Our starting design is a nanobody directed at acylphosphatase from Bacillaceae.

The nanobody begins as: QVQLQESGGGLVQAGGSLRLSCAASGQTSSVELMGWFRQAPGKEREFVALIISINGNTYYADSVQGRFTISRDNAETTVYLQMNSLKPEDTAVYYCAALALDPDDPGESEYYWGQGTQVTVSS

The target's sequence is: MVKTKLFVHGHVQGVGFRYYAQTKAIHRNIKGFAKNMDNGSVEIVAEGETRQLEAFIDDMKKGSPLAKVKDIEQTECSEEETFSAFDIRY

A model of the two together, with the target as the first chain:
Amino acid sequence: MVKTKLFVHGHVQGVGFRYYAQTKAIHRNIKGFAKNMDNGSVEIVAEGETRQLEAFIDDMKKGSPLAKVKDIEQTECSEEETFSAFDIRY
Amino acid sequence: QVQLQESGGGLVQAGGSLRLSCAASGQTSSVELMGWFRQAPGKEREFVALIISINGNTYYADSVQGRFTISRDNAETTVYLQMNSLKPEDTAVYYCAALALDPDDPGESEYYWGQGTQVTVSS
Repeated sequence: MVKTKLFVHGHVQGVGFRYYAQTKAIHRNIKGFAKNMDNGSVEIVAEGETRQLEAFIDDMKKGSPLAKVKDIEQTECSEEETFSAFDIRY
Repeated sequence: QVQLQESGGGLVQAGGSLRLSCAASGQTSSVELMGWFRQAPGKEREFVALIISINGNTYYADSVQGRFTISRDNAETTVYLQMNSLKPEDTAVYYCAALALDPDDPGESEYYWGQGTQVTVSS
């Protein structure tokens, strides 16, 4: 299991993106959360098997139909929290 | 492949209600989510509401929260949008959308759209 943090930049709020992320996470057995940030980006904490996590990141690059993903910043995740699901956080 | 057909649009006075329907056909077992989007004249298409197939969770745009309700039938092939307390700002073409798995490229999903149904809310 690998854990990573993503910041998804672009036109990604108000377009159903967090729910698209949750759908793909469920399909790929990814745990964590998606959260809208005040700066307009979406923060994603994702935990899963390496190959599935890579596929999930590719899903985020593709985005929901109305999202315009400009960039995905991937950083080390220092979260010690373990996850049982992929949640939408506020 | 998934095919989507919307119905239920029309003309209604402000404060009124409408119920939209979207019937899915084809490979409906591959659908991961269904939802509603809308496009007003001269504006970009925007998210309205959706329901996730596997868990039934529903989500709404802030502008419709508390006024619109998305639901589905027992067979889970038809999705409804109950629109209450309609405002002139809700005037738009409403599109049904589905995200479904691509059987030819495992792990990939494709979006499918209906043709749209016009909702007009007069003041």

Every structure and binding effect here is computed, and none is measured experimentally. Residues are numbered sequentially along each chain, without an antibody numbering scheme.

The nanobody lays all three of its binding loops against a largely helical surface. In CDR1, E32 and L33 rest on the target's T23, and E32 forms a salt bridge with target K24. In CDR2, L50, I52 and I54 meet target Y19, Q22 and I26 respectively, while Y59 lies against target Y19 and I88 and hydrogen-bonds to Q22.

In CDR3, L99 touches target Y20, L101 touches target H27, and Y111 spans target Y20, S64 and P65. The same loop makes polar links, from the G107 backbone to target R28, from E108 to target K62, and from S109 to target K24. The framework joins in too, with F47 covering target V15, G16 and Y19, F37 and R45 on target L66, and W113 on target P65. This design is the current lead as we begin, and every substitution is made in the nanobody.

What happens if we make I52L in CDR2 together with Y111L in CDR3? The result is expected to be a weaker binder, so we keep the starting design. Isoleucine originally meets target Q22, and the tyrosine spreads across target Y20, S64 and P65. Leucine branches differently from the first and lacks the flat ring of the second, so either fit could suffer. The variant cannot be placed reliably on the target, and we cannot tell which change matters.

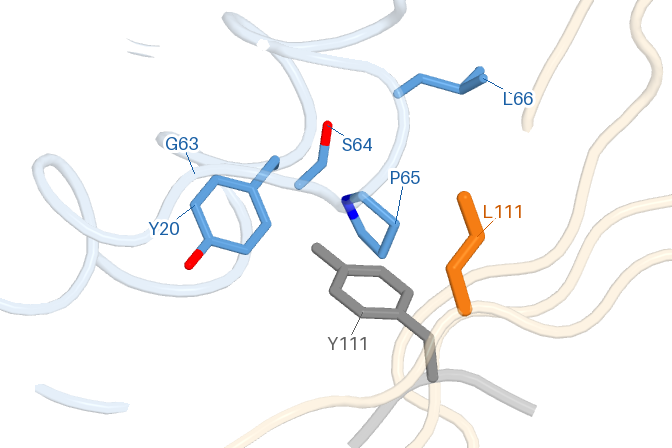
Y111L beside target Y20, S64 and P65, with the old side chain in gray, the new one in orange and target residues in blue. Dashes in these pictures mark polar contacts in a single prediction; the text goes by what most predictions agree on, which may be fewer bonds.

How about S109E alone, in CDR3? We expect a much weaker binder and set it aside. The small serine hydrogen-bonds to target K24, and a glutamate might seem a natural partner for that lysine. Yet no dependable bound structure emerges. Perhaps the longer, charged side chain does not fit, since opposite charges help only when geometry lets them meet.

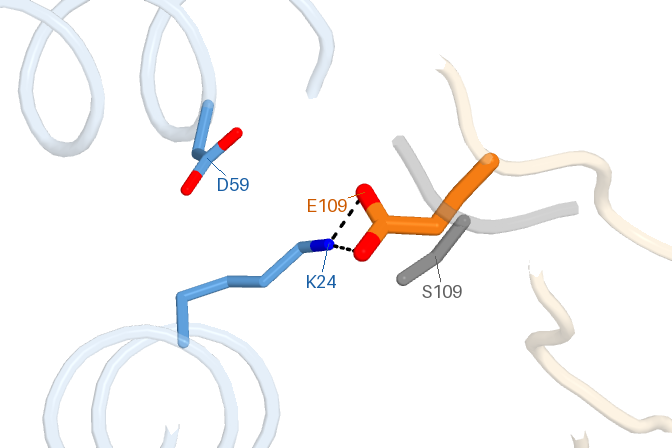
S109E with target K24 and D59.

Suppose we make S109G and add L101H in the same loop? This design is expected to be a weaker binder than the current lead. Glycine has no hydroxyl to offer target K24, and histidine puts a more polar ring where leucine rests on target H27. Either could be costly, though the new arrangement is too uncertain to inspect.

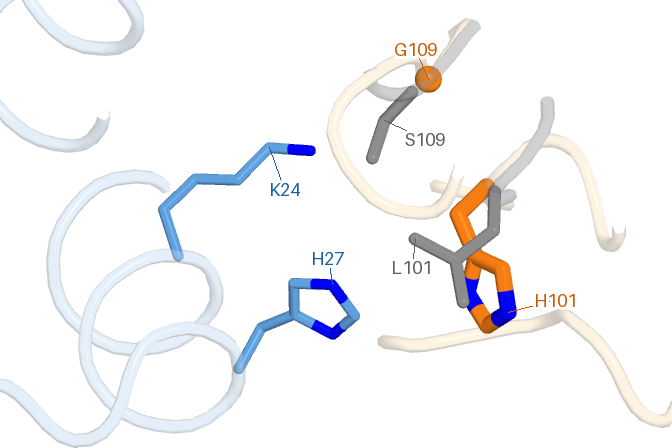
S109G and L101H with target K24 and H27.

What does E32L do in CDR1? Predicted binding stays about the same, and the current lead stands. Leucine keeps the contact with target T23 but gives up the salt bridge to K24. That suggests the bridge brings little net benefit, as often happens when charged groups can interact just as well with water.

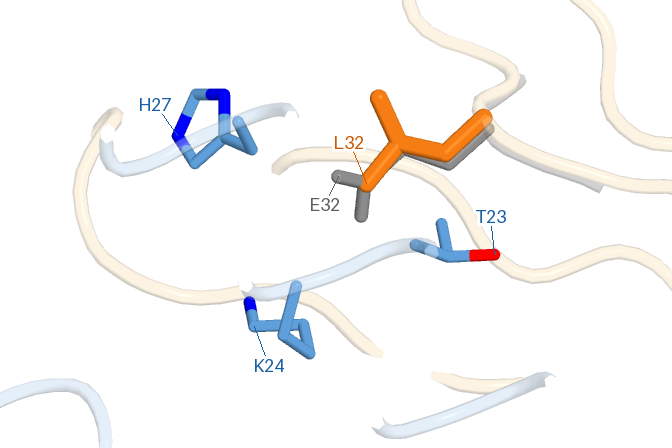
E32L with target T23, K24 and H27.

Would E32Q behave differently? It too is expected to be about as strong a binder as the current lead, and we leave it behind. Glutamine has nearly the shape of glutamate without the charge, and again the target's T23 stays in contact while the K24 bridge goes. Position 32 appears not to need a negative charge.

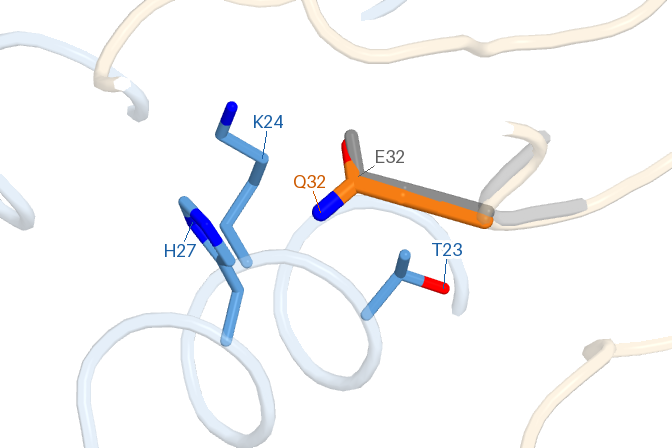
E32Q with target T23, K24 and H27.

What about L50P, in CDR2? This is expected to be a stronger binder, and it becomes the current lead. Proline lies against target Y19 as leucine did. Elsewhere, binder Y59 gains packing against target Q22, and binder W113 reaches target L66. The compact, rigid proline may let the neighbouring surfaces settle closer together, so look beyond the substituted residue when you judge a change.

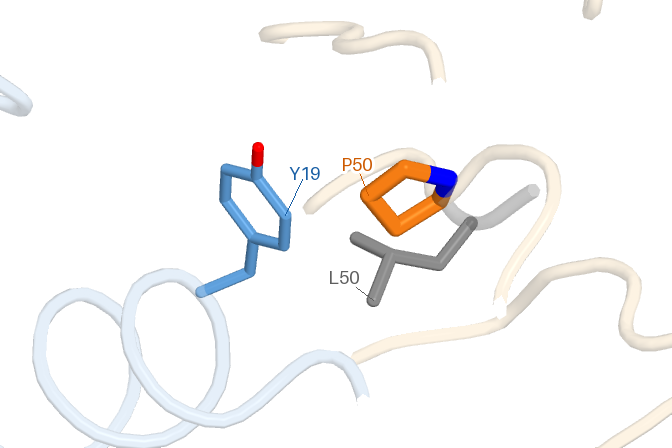
L50P with target Y19.

With P50 in place, how does Y111F fare in CDR3? We expect essentially no change in binding, so tyrosine stays. Phenylalanine touches the same target residues, Y20, S64 and P65. Because only the hydroxyl is removed, we can infer that the aromatic ring does most of the work here.

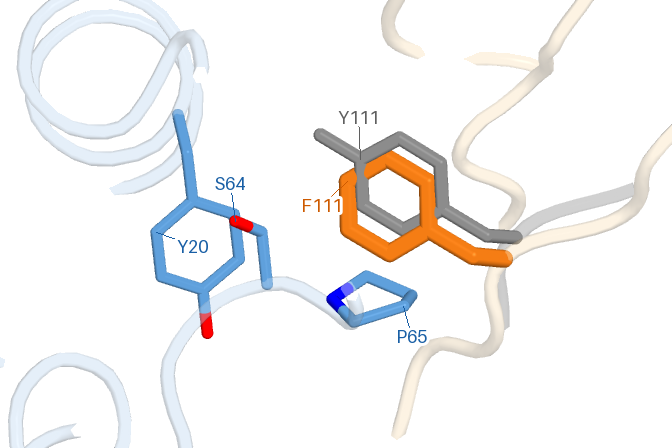
Y111F with target Y20, S64 and P65.

What follows from L33E in CDR1? A much weaker binder is expected, and the substitution is dropped. Leucine offers target T23 a nonpolar surface, whereas the glutamate variant has no trustworthy placement. One plausible reason is the cost of drawing a charge out of water into a closely fitted site.

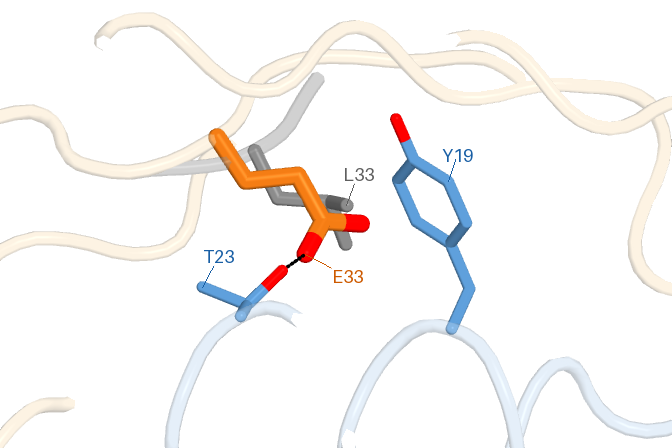
L33E with target Y19 and T23.

Now what if I54A in CDR2 comes with G107D in CDR3? The pair is expected to make a much stronger binder, and both substitutions join P50 in the current lead. Alanine still touches target I26 despite its smaller size. Aspartate keeps glycine's backbone hydrogen bond to target R28 and adds a salt bridge with that arginine. Binder N57 also gains a hydrogen bond to target Q22, while binder W113 leaves target L66. The new charge pair is an attractive explanation, but this round does not separate the two substitutions.

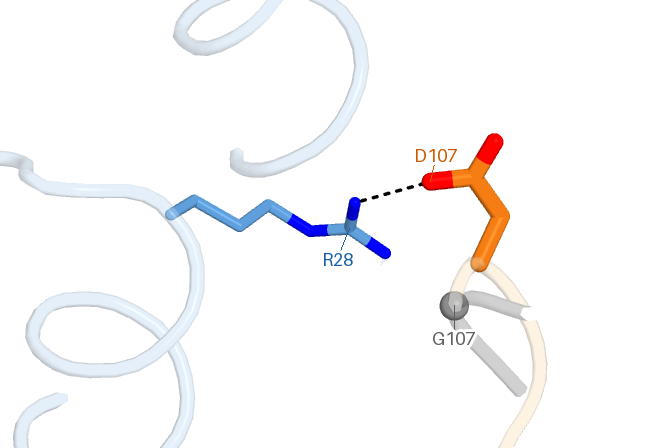
G107D with target R28.

Where do L101P and Y111D, both in CDR3, take us? They give what is expected to be a much weaker binder, and neither is kept. Proline loses leucine's hold on target H27, and aspartate reaches target P65 but no longer Y20. Binder E32 also leaves target T23, and hydrogen bonds from binder N57 and P106 to target Q22 and H27 disappear. Constraining the loop while removing an aromatic ring may unsettle the wider interface.

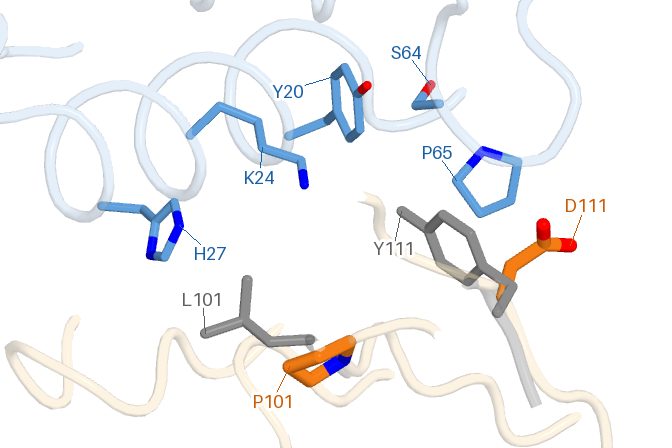
Y111D and L101P with target Y20, H27 and P65.

And if Y111D is paired with D107G instead? Again we expect a much weaker binder than the current lead. Returning to glycine removes the charge that pairs with target R28, while aspartate at 111 removes the ring lying on target Y20 and P65. Both losses plausibly matter, although we have no reliable structure in which to follow them.

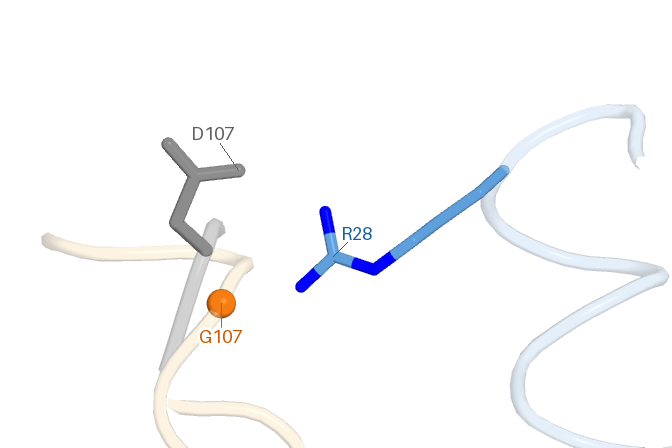
D107G with target R28.

How does CDR2 respond to I52T with Y59W? This variant is expected to be a far weaker binder, so we pass over it. In the current lead, I52 touches target Q22, and Y59 hydrogen-bonds to that glutamine while resting on target Y19 and I88. Threonine is smaller and more polar than isoleucine, and tryptophan is bulkier than tyrosine and lacks its hydroxyl. Either might spoil the fit, but where this variant sits remains unresolved.

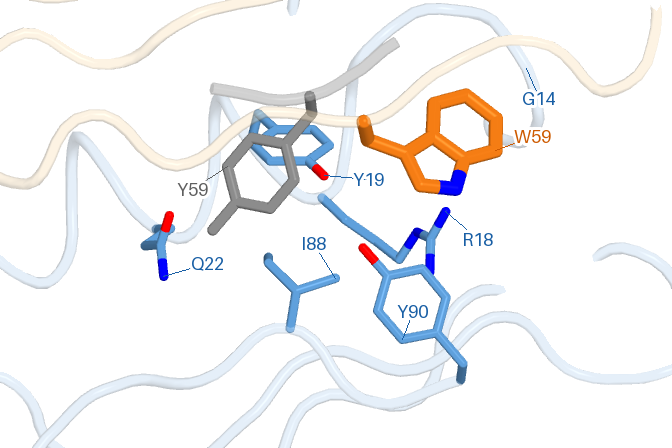
Y59W with target Y19, Q22, I88 and Y90.

What would you predict for E32D in CDR1 plus Y59P in CDR2? The expectation is a much weaker binder, and the current lead is unchanged. Aspartate shortens the side chain that reaches target T23 and K24, and proline removes the ring and hydroxyl serving target Y19, I88 and Q22. The earlier tolerance at position 32 points suspicion toward the proline, though without a convincing bound arrangement or a single substitution this remains an inference.

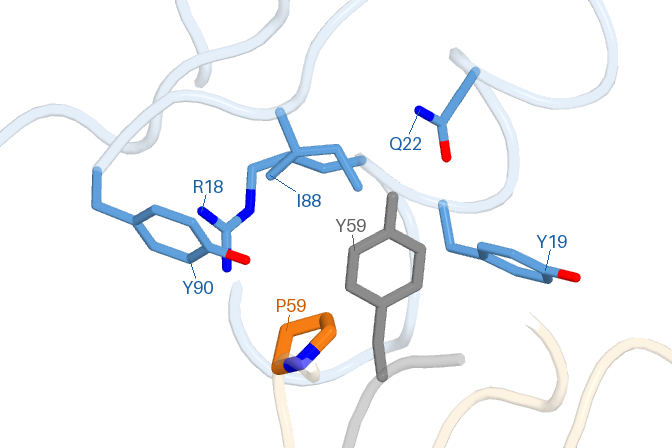
Y59P with target Y19, Q22 and I88.

Does L33I, an exchange of isomers in CDR1, make a difference? It is expected to give a much weaker binder and is not kept. Leucine only grazes target Y20 and T23 in the current lead, whereas isoleucine settles against target Y19. Binder F47 gains a backbone hydrogen bond with target G14, and binder N57 loses its bond to target Q22. These contacts hardly explain so large an effect, but together with L33E the result suggests a position particular about shape as well as polarity.

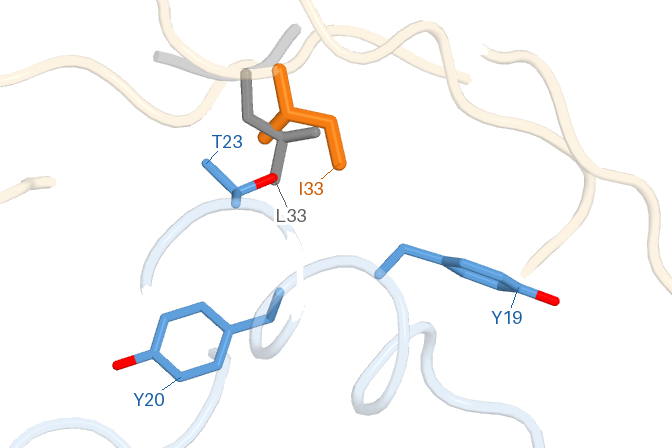
L33I with target Y19, Y20 and T23.

What if E32L returns in CDR1, this time with T58A in CDR2? We expect a stronger binder, and the current lead takes on both. Leucine gives up the salt bridge to target K24, keeps T23 and adds H27. Neither threonine nor alanine at 58 makes lasting contact with the target. Binder L33 closes onto target T23 and binder S109 gains a backbone hydrogen bond to target K62, while the bonds from binder N57 and P106 are lost. Since E32L alone makes little difference in the starting design, the gain could come from T58A, from the intervening substitutions changing leucine's surroundings, or from both.

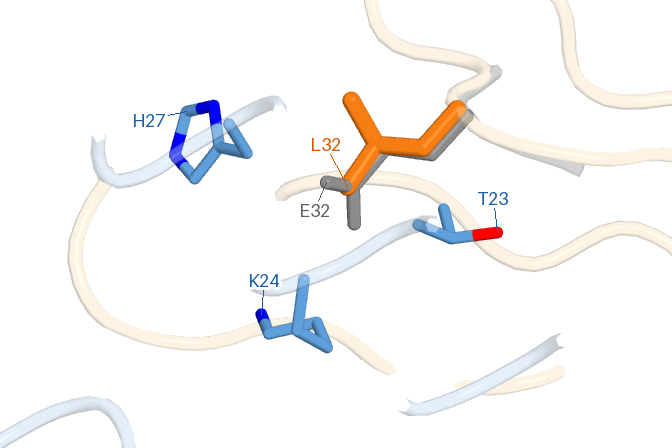
E32L with target T23, K24 and H27.

How do N55Q and Y59P work out together in CDR2? The design is expected to be a much weaker binder, and we discard it. Asparagine at 55 only brushes target Q22 and I26, and glutamine finds no stable partner. Proline at 59 touches target Y19 and Y90 and makes a backbone hydrogen bond to Y19, but tyrosine's contacts with target Q22 and I88 vanish. Binder P106 regains its bond to target H27, yet binder L33, I52 and S109 let go of target T23, Q22 and K62 respectively. The new contacts apparently cannot replace the old ones.

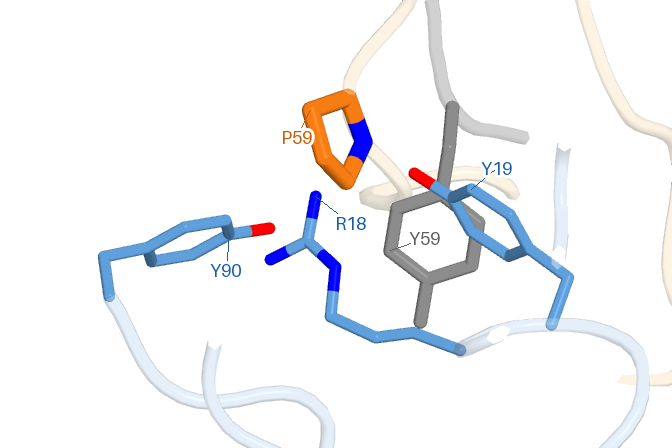
Y59P with target R18, Y19 and Y90, with the old binder superimposed on the new pose.

What becomes of binding with L99V and Y111I in CDR3? A far weaker binder is expected, so the current lead holds. The shorter valine no longer reaches target Y20, and isoleucine keeps target P65 but also loses Y20. Binder R45 and W113 pick up target L66, while binder S109 loses its bond to target K62. Both replacements are hydrophobic, which suggests that covering target Y20 also takes reach and shape.

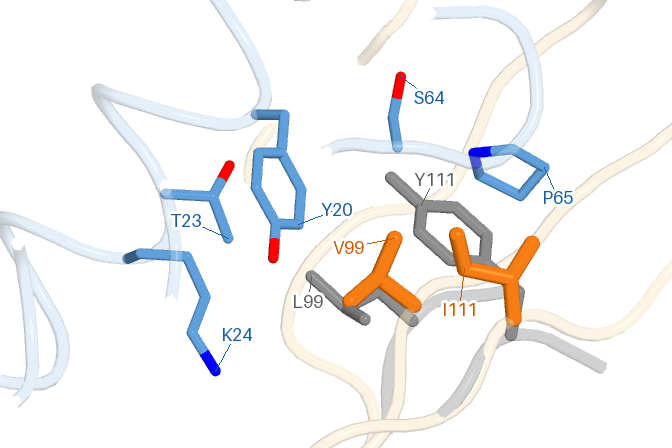
Y111I and L99V with target Y20, S64 and P65.

And what does E108Y do in CDR3? It is expected to produce a weaker binder, and glutamate stays. That glutamate makes only glancing contact with target K62, and tyrosine makes no persistent contact at all, although binder P106 recovers its backbone bond to target H27. Losing a negative charge near the lysine may cost some longer-range attraction, but the contacts alone do not settle it.

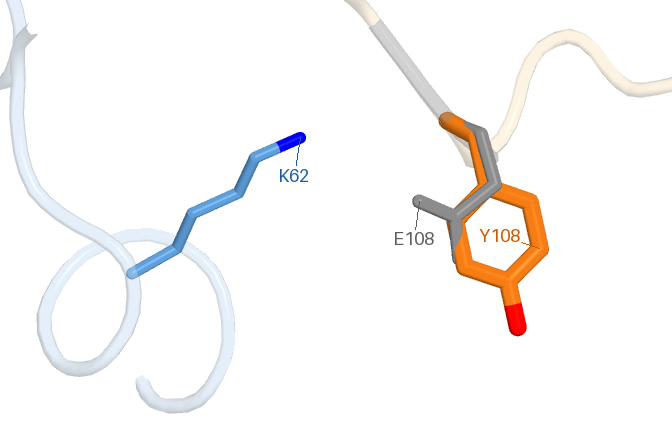
E108Y with target K62.

The best design overall therefore carries E32L, L50P, I54A, T58A and G107D. It is expected to be a much stronger binder than the starting nanobody, and its interface is predicted with confidence.

Its sequence is: QVQLQESGGGLVQAGGSLRLSCAASGQTSSVLLMGWFRQAPGKEREFVAPIISANGNAYYADSVQGRFTISRDNAETTVYLQMNSLKPEDTAVYYCAALALDPDDPDESEYYWGQGTQVTVSS

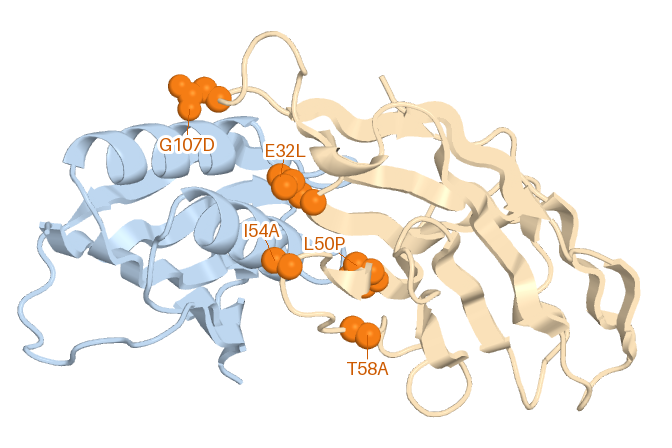
The whole final complex, with the target in pale blue, the binder in pale orange and side chains that differ from the start as orange spheres.

So what does this target want from a binder? The predictions favor well-fitted cover for its Y19 and Y20. On the binder, that means a compact proline at 50, leucine at 99, an aromatic ring at 111, where tyrosine and phenylalanine both serve, and tyrosine at 59, which joins I52 against target Q22. Leucines at 32, 33 and 101 cover target T23 and H27, with 32 tolerant and 33 demanding. Framework F37, F47 and W113 complete the nonpolar surface, though no round tests them.

Toward the target's basic R28, K24 and K62, the predictions favor aspartate at binder position 107, a small hydrogen-bonding serine at 109, and glutamates at 108 and 110, the latter forming the salt bridge with K62 in the final design. They disfavor glutamate or isoleucine at 33, glutamate at 109 and tyrosine at 108. They also count against replacing the tyrosine at 59 or removing the ring at 111, though that evidence, like the support for several favored residues, comes from paired substitutions.